User: The target is tRNA (cytidine(34)-2'-O)-methyltransferase, and the site is a largely nonpolar patch of helices, loops and a strand.

Target: MFHVILVHPEIPPNTGNAIRLAANTGVQLHLVRPLGFELEDAKLRRAGLDYHEWASVQVHDDFAAAIAATGAAADRVFAFTTRGSRLFGAVRFQPGDAFVFGSETAGLPAAIRDGFPEEQRLRLPMRPGQRSLNLSNSVAVTVFEAWRQSGYEGGL

Starting 77-residue minibinder: QKYADEKAKKALEKFEKYLKKFAENPGNILYFYYAAGYFRIIAKLSRKLYKYAKKILKEYYSENPEAFSKFYKKYIQ

A model of the two together, with the target as the first chain:
């Protein structure tokens, strides 16, 4: 099982997509406040999520709470950012690894992003001159790459 | 009760581990966040171990105030 941490997510449909992805793949989803929306937001409710999908999400008051809740070793936590020096596919992921993503408009707060060891700051590749991927797409690509490396363990 | 005490002791071990790692490498913000997270867990589970953890934190602060100022302000003051 992998962990996904969304720090300060802003857009309800992106979070709704991540919740469904977590249910589909078995990752543990963590949301770090402040959120740019209420959990009762109508757009989030209309994503069609059932009670079990909602109940599996953990919401934390800050990043410290989320990190401790994952139980991941400090060297198994990876920040995903366009400023990352390593391509995500170059990393051998392991069960229990944690993947950290920032907000849709600002990414990770600079104090958090720049405080990760350089080797733990990863990027998704893009063609030259292109803008960053949508948050939910970034999460999905990352989770499925890590799952592929495990041979899709627990999947059919 | 016995389960809760064991969990608090494990959290203390993790707290001490990451507090030491942070003292040795204050540039790695992950060590700060892990130490802070386990400190919260201790505080919820054991008043005795919480007081002990605060004492440990004060000792680290006295030896390196610059590195530990944010931790001290948030958890001691």

Reply: Every structure and outcome here is a model's prediction, not a measurement.

User: The first trial pairs Leu30Gly and Tyr31Phe in the binder's second helix. Leu30 rests against target Val77 and Phe116, Tyr31 against target Ala74. What would you expect?

Reply: Expect much weaker binding, with no reliable pose. Glycine removes a nonpolar side chain and can loosen a helix, though either mutation could be responsible.

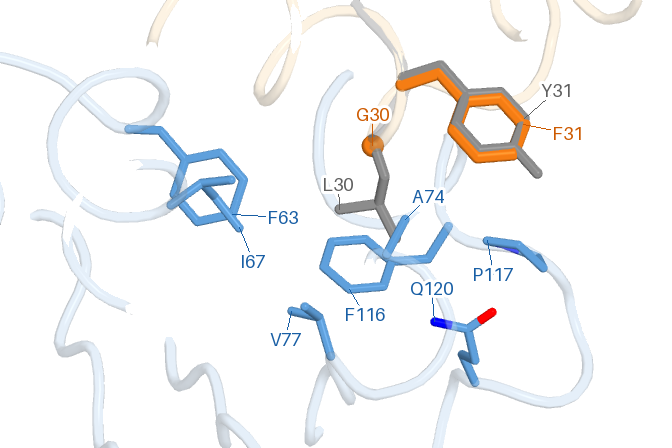
Leu30Gly and Tyr31Phe, overlaid on the earlier pose near target Val77 and Phe116, with old side chains gray, new ones orange and target residues blue. In every panel, a dashed line is a polar contact in that particular model; the discussion ignores those that don't recur across predictions.

User: In that helix, Ile29 touches target Gly115 and shares a backbone hydrogen bond with it, while Tyr33 covers target Phe63, Ala64 and Ile112. Are Ile29Val and Tyr33Leu likely to reinforce the interaction?

Reply: No, they are predicted to undermine it. The pose becomes uncertain, perhaps because smaller side chains cover less nonpolar surface.

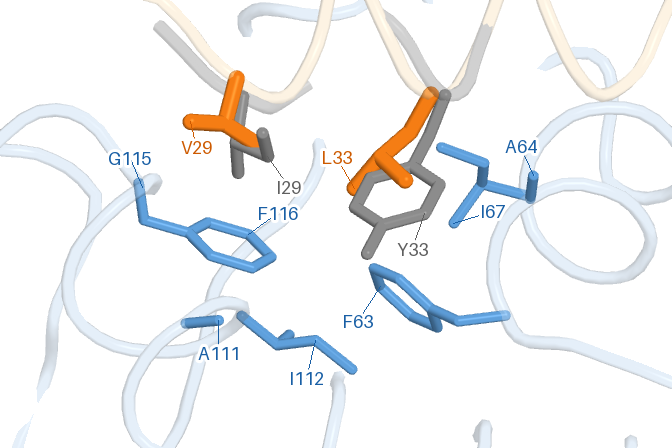
Ile29Val and Tyr33Leu near target Phe63, Ala64 and Gly115.

User: What verdict would you give Ser69Glu? Ser69, in the binder's fourth helix, has no lasting target contact.

Reply: Unfavourable; predicted binding goes down. Glutamate makes no lasting contact either, so the interface doesn't explain this.

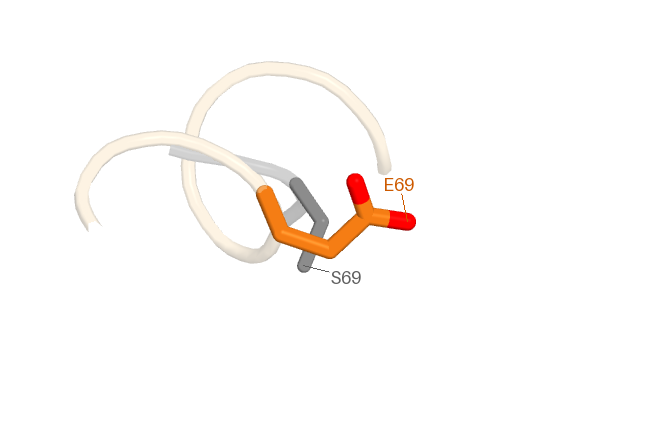
Ser69Glu, with no target residue close enough to show.

User: Would Leu30Val alone, shortening the side chain against target Val77 and Phe116, beat the best design so far?

Reply: Probably not; it is predicted to fall far short, without a dependable pose. Valine's shorter reach may be more than this particular design can tolerate.

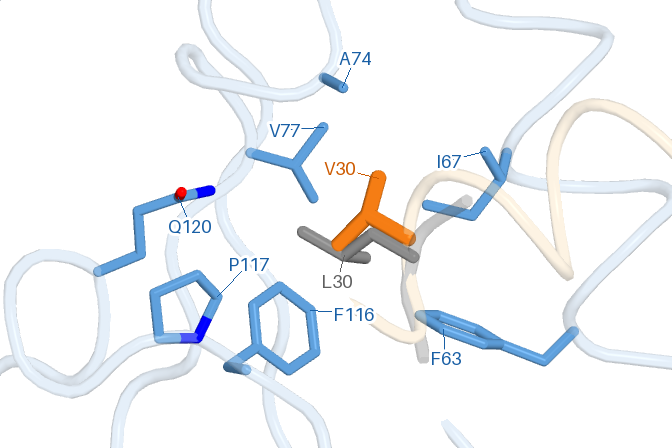
Leu30Val near target Val77 and Phe116.

User: What would you expect from Ile29Met, at the binder's contact with target Gly115?

Reply: Expect much stronger binding; this becomes the best design so far. Met29 keeps the contact and backbone hydrogen bond, and binder Leu30 gains target Pro117. Flexible, unbranched methionine may let the helix settle better against the target.

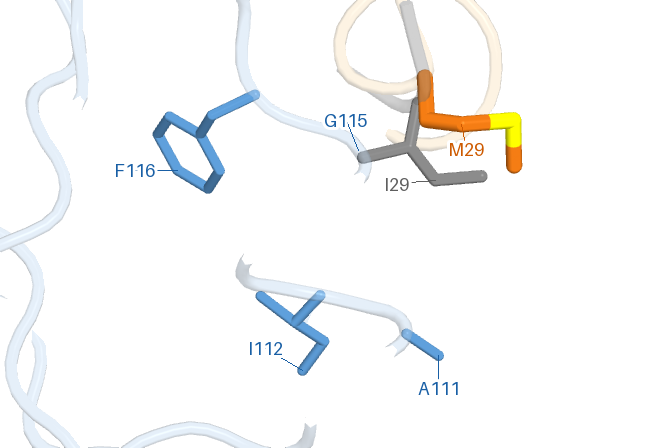
Ile29Met beside target Gly115 and Phe116.

User: Binder Leu30 now meets target Ala74, Phe116 and Pro117, and Tyr33 meets target Phe63 and Ala64. Do Leu30Trp and Tyr33Arg reinforce the interaction?

Reply: No, they are predicted to undermine it severely, and no clear pose emerges. Tryptophan may be too bulky, or arginine's charge unsuited to a nonpolar surface.

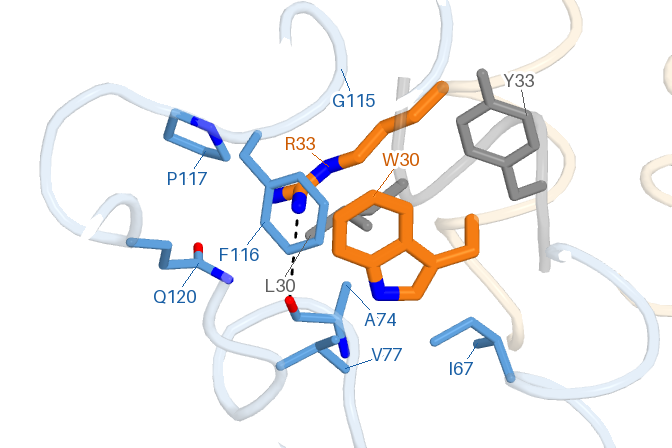
Leu30Trp and Tyr33Arg near target Ile67, Val77 and Phe116.

User: What is the verdict on Tyr33Leu alone, replacing the ring against target Phe63 and Ala64?

Reply: Very unfavourable; predicted binding drops sharply and the pose is unresolved. Being nonpolar seems insufficient here, so the ring's broad, flat shape probably matters.

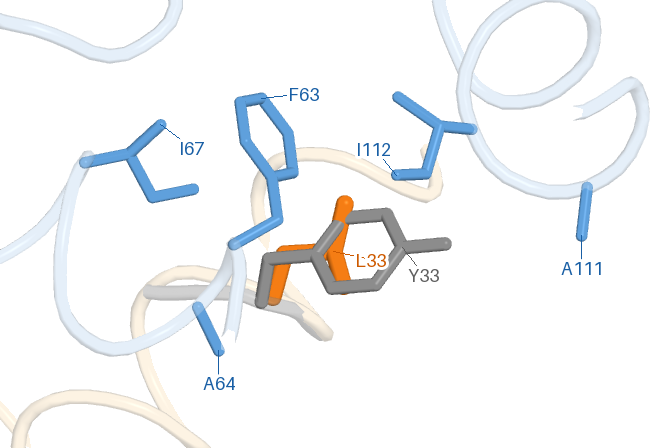
Tyr33Leu near target Phe63 and Ala64.

User: Binder Gly27, in a loop, grazes target Gly115, and Leu30 lies against target Ala74, Phe116 and Pro117. Would Gly27Phe with Leu30Gln beat the best design so far?

Reply: Probably not; the prediction is far worse, with no trustworthy placement. Phenylalanine could strain the loop, or glutamine could put a polar amide on a greasy patch.

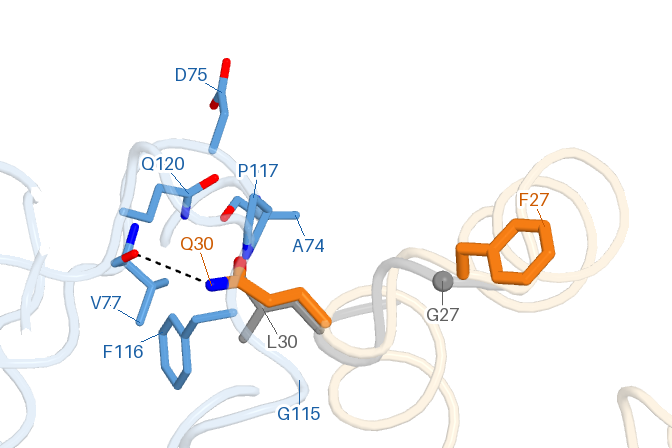
Gly27Phe and Leu30Gln near target Gly115, Phe116 and Pro117.

User: What would you expect from Tyr33Lys, at the contact with target Phe63 and Ala64?

Reply: Expect much weaker binding, again without a settled pose. Lysine, like leucine, lacks the ring, and its charge may be costly to bury.

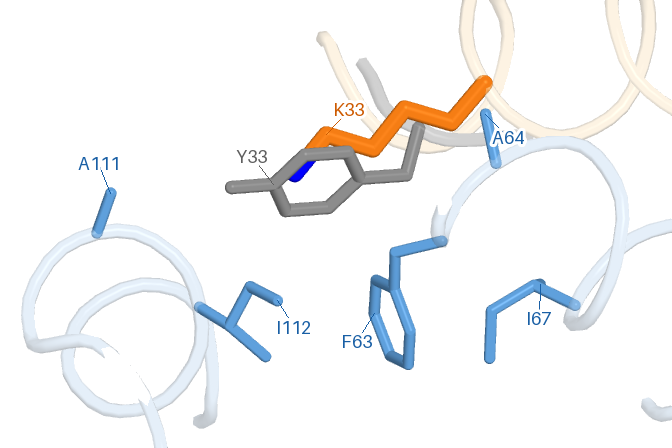
Tyr33Lys near target Phe63, Ala64 and Ile67.

User: Tyr18, in the binder's first helix, brushes target Ala73 and Ala74. Is Tyr18Arg likely to reinforce the interaction?

Reply: No, it likely undermines it in the model. Arg18 only skims target Ala72, and binder Leu30 loses target Pro117. The ring may help seat the binder along this alanine loop.

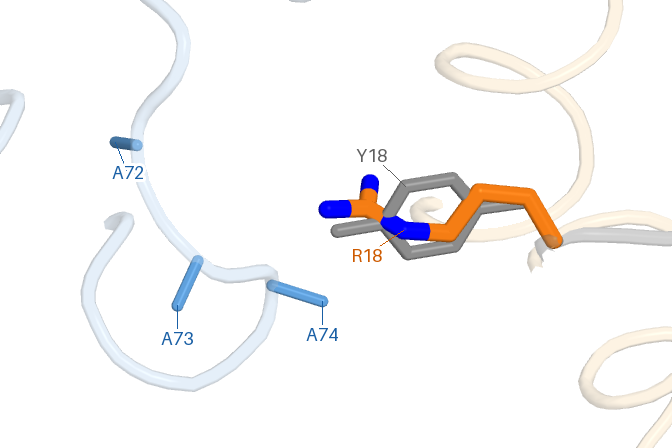
Tyr18Arg beside target Ala72, Ala73 and Ala74.

User: Binder Asn28, in the loop before the second helix, leans on target Pro117. What is the verdict on Asn28Met?

Reply: Neutral; predicted binding is about flat, so it isn't kept. Met28 still meets Pro117, and binder Tyr18 gains contact and a hydrogen bond with target Ala74. But binder Met29 loses target Gly115, whose backbone hydrogen bond passes to binder Leu30, and Leu30 loses Pro117. These shifts may cancel.

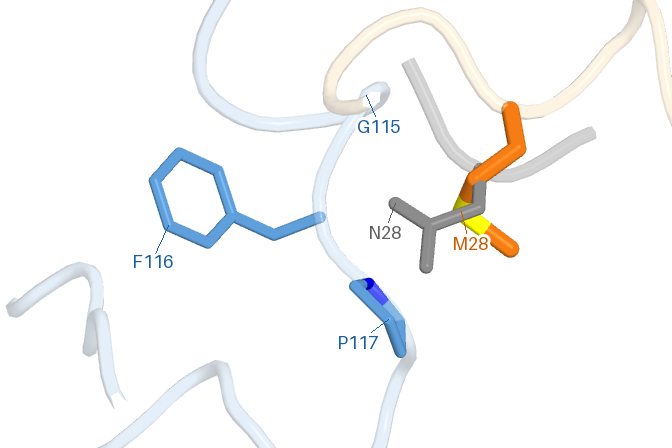
Asn28Met beside target Pro117.

User: Tyr34, in the binder's second helix, touches target Ile67, Ala68, Ala74 and Val77 and hydrogen-bonds to the backbone of target Ala72. Would Tyr34Phe beat the best design so far?

Reply: Most likely, yes, by the prediction, and it carries forward. Phe34 gives up the hydrogen bond but adds nonpolar contact with Ala72 and Ala73, while binder Tyr18 settles against target Ala74 and hydrogen-bonds to its backbone. Without the hydroxyl, the ring may fit more snugly.

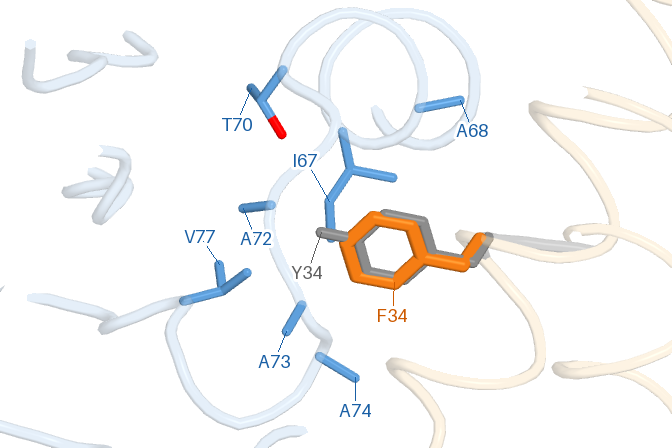
Tyr34Phe among target Ile67, Ala68, Ala72, Ala74 and Val77.

User: What would you expect from Phe32Tyr and Leu57Phe, in the binder's second and third helices? Neither original residue holds a target contact.

Reply: Expect stronger binding, so both are kept. The new residues hold no contact either. An effect on the binder's own fold is possible, but the interface offers no explanation, and neither mutation can be credited alone.

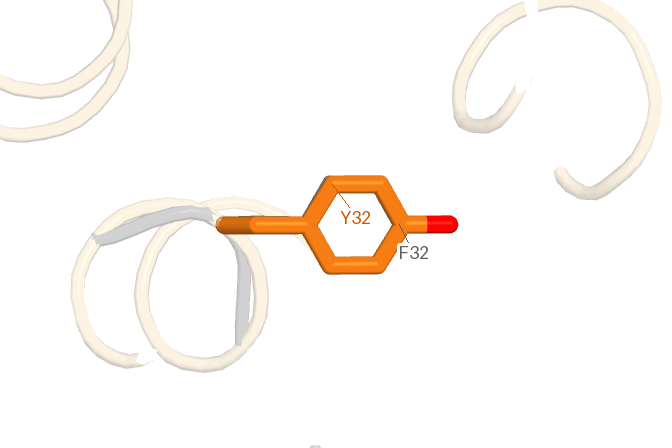
Phe32Tyr, with no target residue within drawing range.

User: Binder Leu30 now touches target Ala74, Val77, Phe116 and Pro117. Does Leu30Val reinforce the interaction in this design?

Reply: No, predicted binding is left about as is, and leucine stays. Val30 retains only Ala74 and Phe116. The same mutation is very costly in the starting design, so the improved surroundings may compensate for its shorter reach.

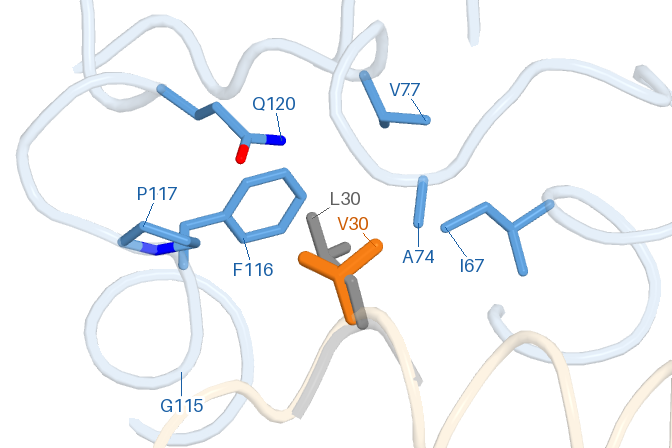
Leu30Val near target Ala74, Val77, Phe116 and Pro117.

User: What is the verdict on Met29Thr with Leu30Gln? Met29 touches and hydrogen-bonds to target Gly115, and Leu30 covers the patch around target Phe116.

Reply: Very unfavourable; predicted binding falls steeply, with no convincing pose. Both mutations add polarity where nonpolar side chains sat, a plausible cause, though their shares can't be separated.

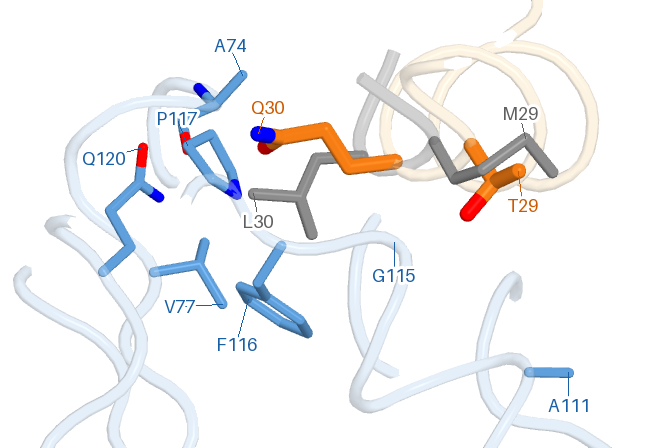
Met29Thr and Leu30Gln near target Gly115, Phe116 and Pro117.

User: Binder Tyr33 covers target Phe63, Ala64 and Ile67, while Phe34 spans target Ile67, Ala68, Ala72 to Ala74, and Val77. Would Tyr33Leu with Phe34Val beat the best design so far?

Reply: Probably not; it is predicted to fall far short. Leu33 reaches only Phe63, Val34 only Ala74, and binder Leu30 loses Val77. The smaller side chains apparently cannot cover what the rings did.

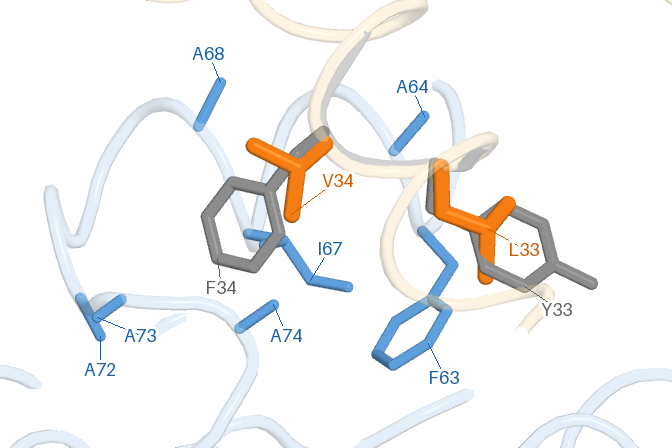
Tyr33Leu and Phe34Val near target Phe63, Ile67 and Ala74.

User: What would you expect from Leu30Asn with Ala36Val? Leu30 sits against target Ala74, Val77, Phe116 and Pro117, and Ala36, further along its helix, just grazes target Ala64.

Reply: Expect much weaker binding. Val36 presses against Ala64, but Asn30 meets only target Ile67 and Phe116. A polar amide on that nonpolar patch is a likely culprit, though valine may contribute.

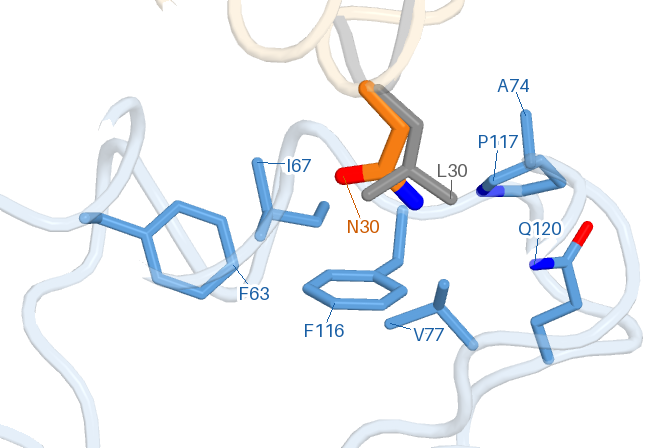
Leu30Asn near target Ile67, Val77 and Phe116.

User: Arg40, in the binder's second helix, forms a salt bridge with target Asp62; Tyr50, in the third, has no persistent contact. Do Arg40Gln and Tyr50Phe reinforce the interaction?

Reply: Yes, likely reinforced in the model, and both are kept. Gln40 hydrogen-bonds to Asp62, while Phe50 stays clear of the target. Binder Lys74 regains the salt bridge to Asp62 it has in the starting design, and binder Tyr75 adds a hydrogen bond. Glutamine may leave room for these partners, but neither mutation is tried alone.

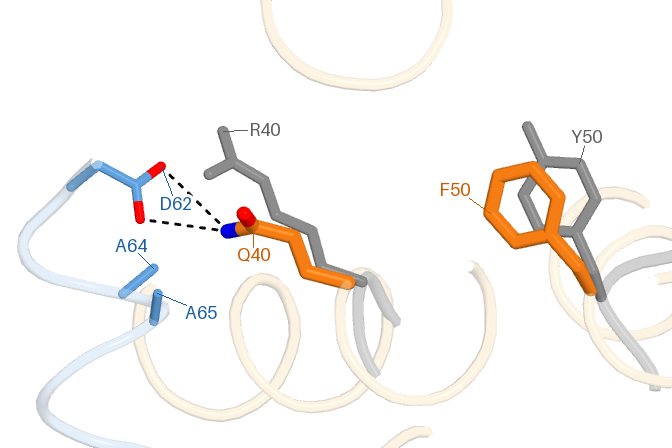
Arg40Gln and Tyr50Phe, with target Asp62, Ala64 and Ala65.

User: Which design is best overall?

Reply: The one carrying Ile29Met, Phe32Tyr, Tyr34Phe, Arg40Gln, Tyr50Phe and Leu57Phe. It is predicted to bind far better than the start, with a confidently modelled interface.

Final sequence: QKYADEKAKKALEKFEKYLKKFAENPGNMLYYYFAAGYFQIIAKLSRKLFKYAKKIFKEYYSENPEAFSKFYKKYIQ

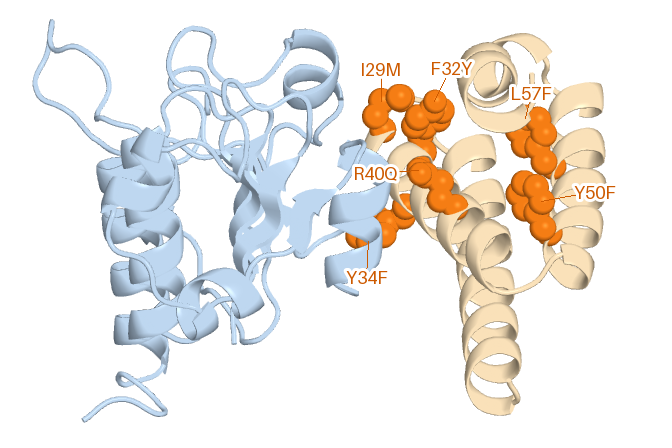
The final complex, target pale blue and binder pale orange, with side chains that differ from the start as orange spheres.

User: What does this target want from a binder?

Reply: The predictions favor a nonpolar face on the binder's second helix. That means methionine at 29, with its backbone bonded to target Gly115, and a medium-sized nonpolar residue at 30 against target Val77 and Phe116. Leucine is safest there, as valine is tolerated only in an improved design. They also favor rings: tyrosine at 33 over target Phe63 and Ala64, phenylalanine at 34 between target Ile67 and the alanine loop, and tyrosine at 18 beside target Ala74. At the edge, target Asp62 takes polar partners, here binder Gln40, Lys74 and Tyr75.

Avoid replacing Tyr33 with an aliphatic or charged residue, or Tyr18 with arginine. Glycine, tryptophan or polar amides at 30, and valine at 34, also look risky, though each appears only alongside another mutation.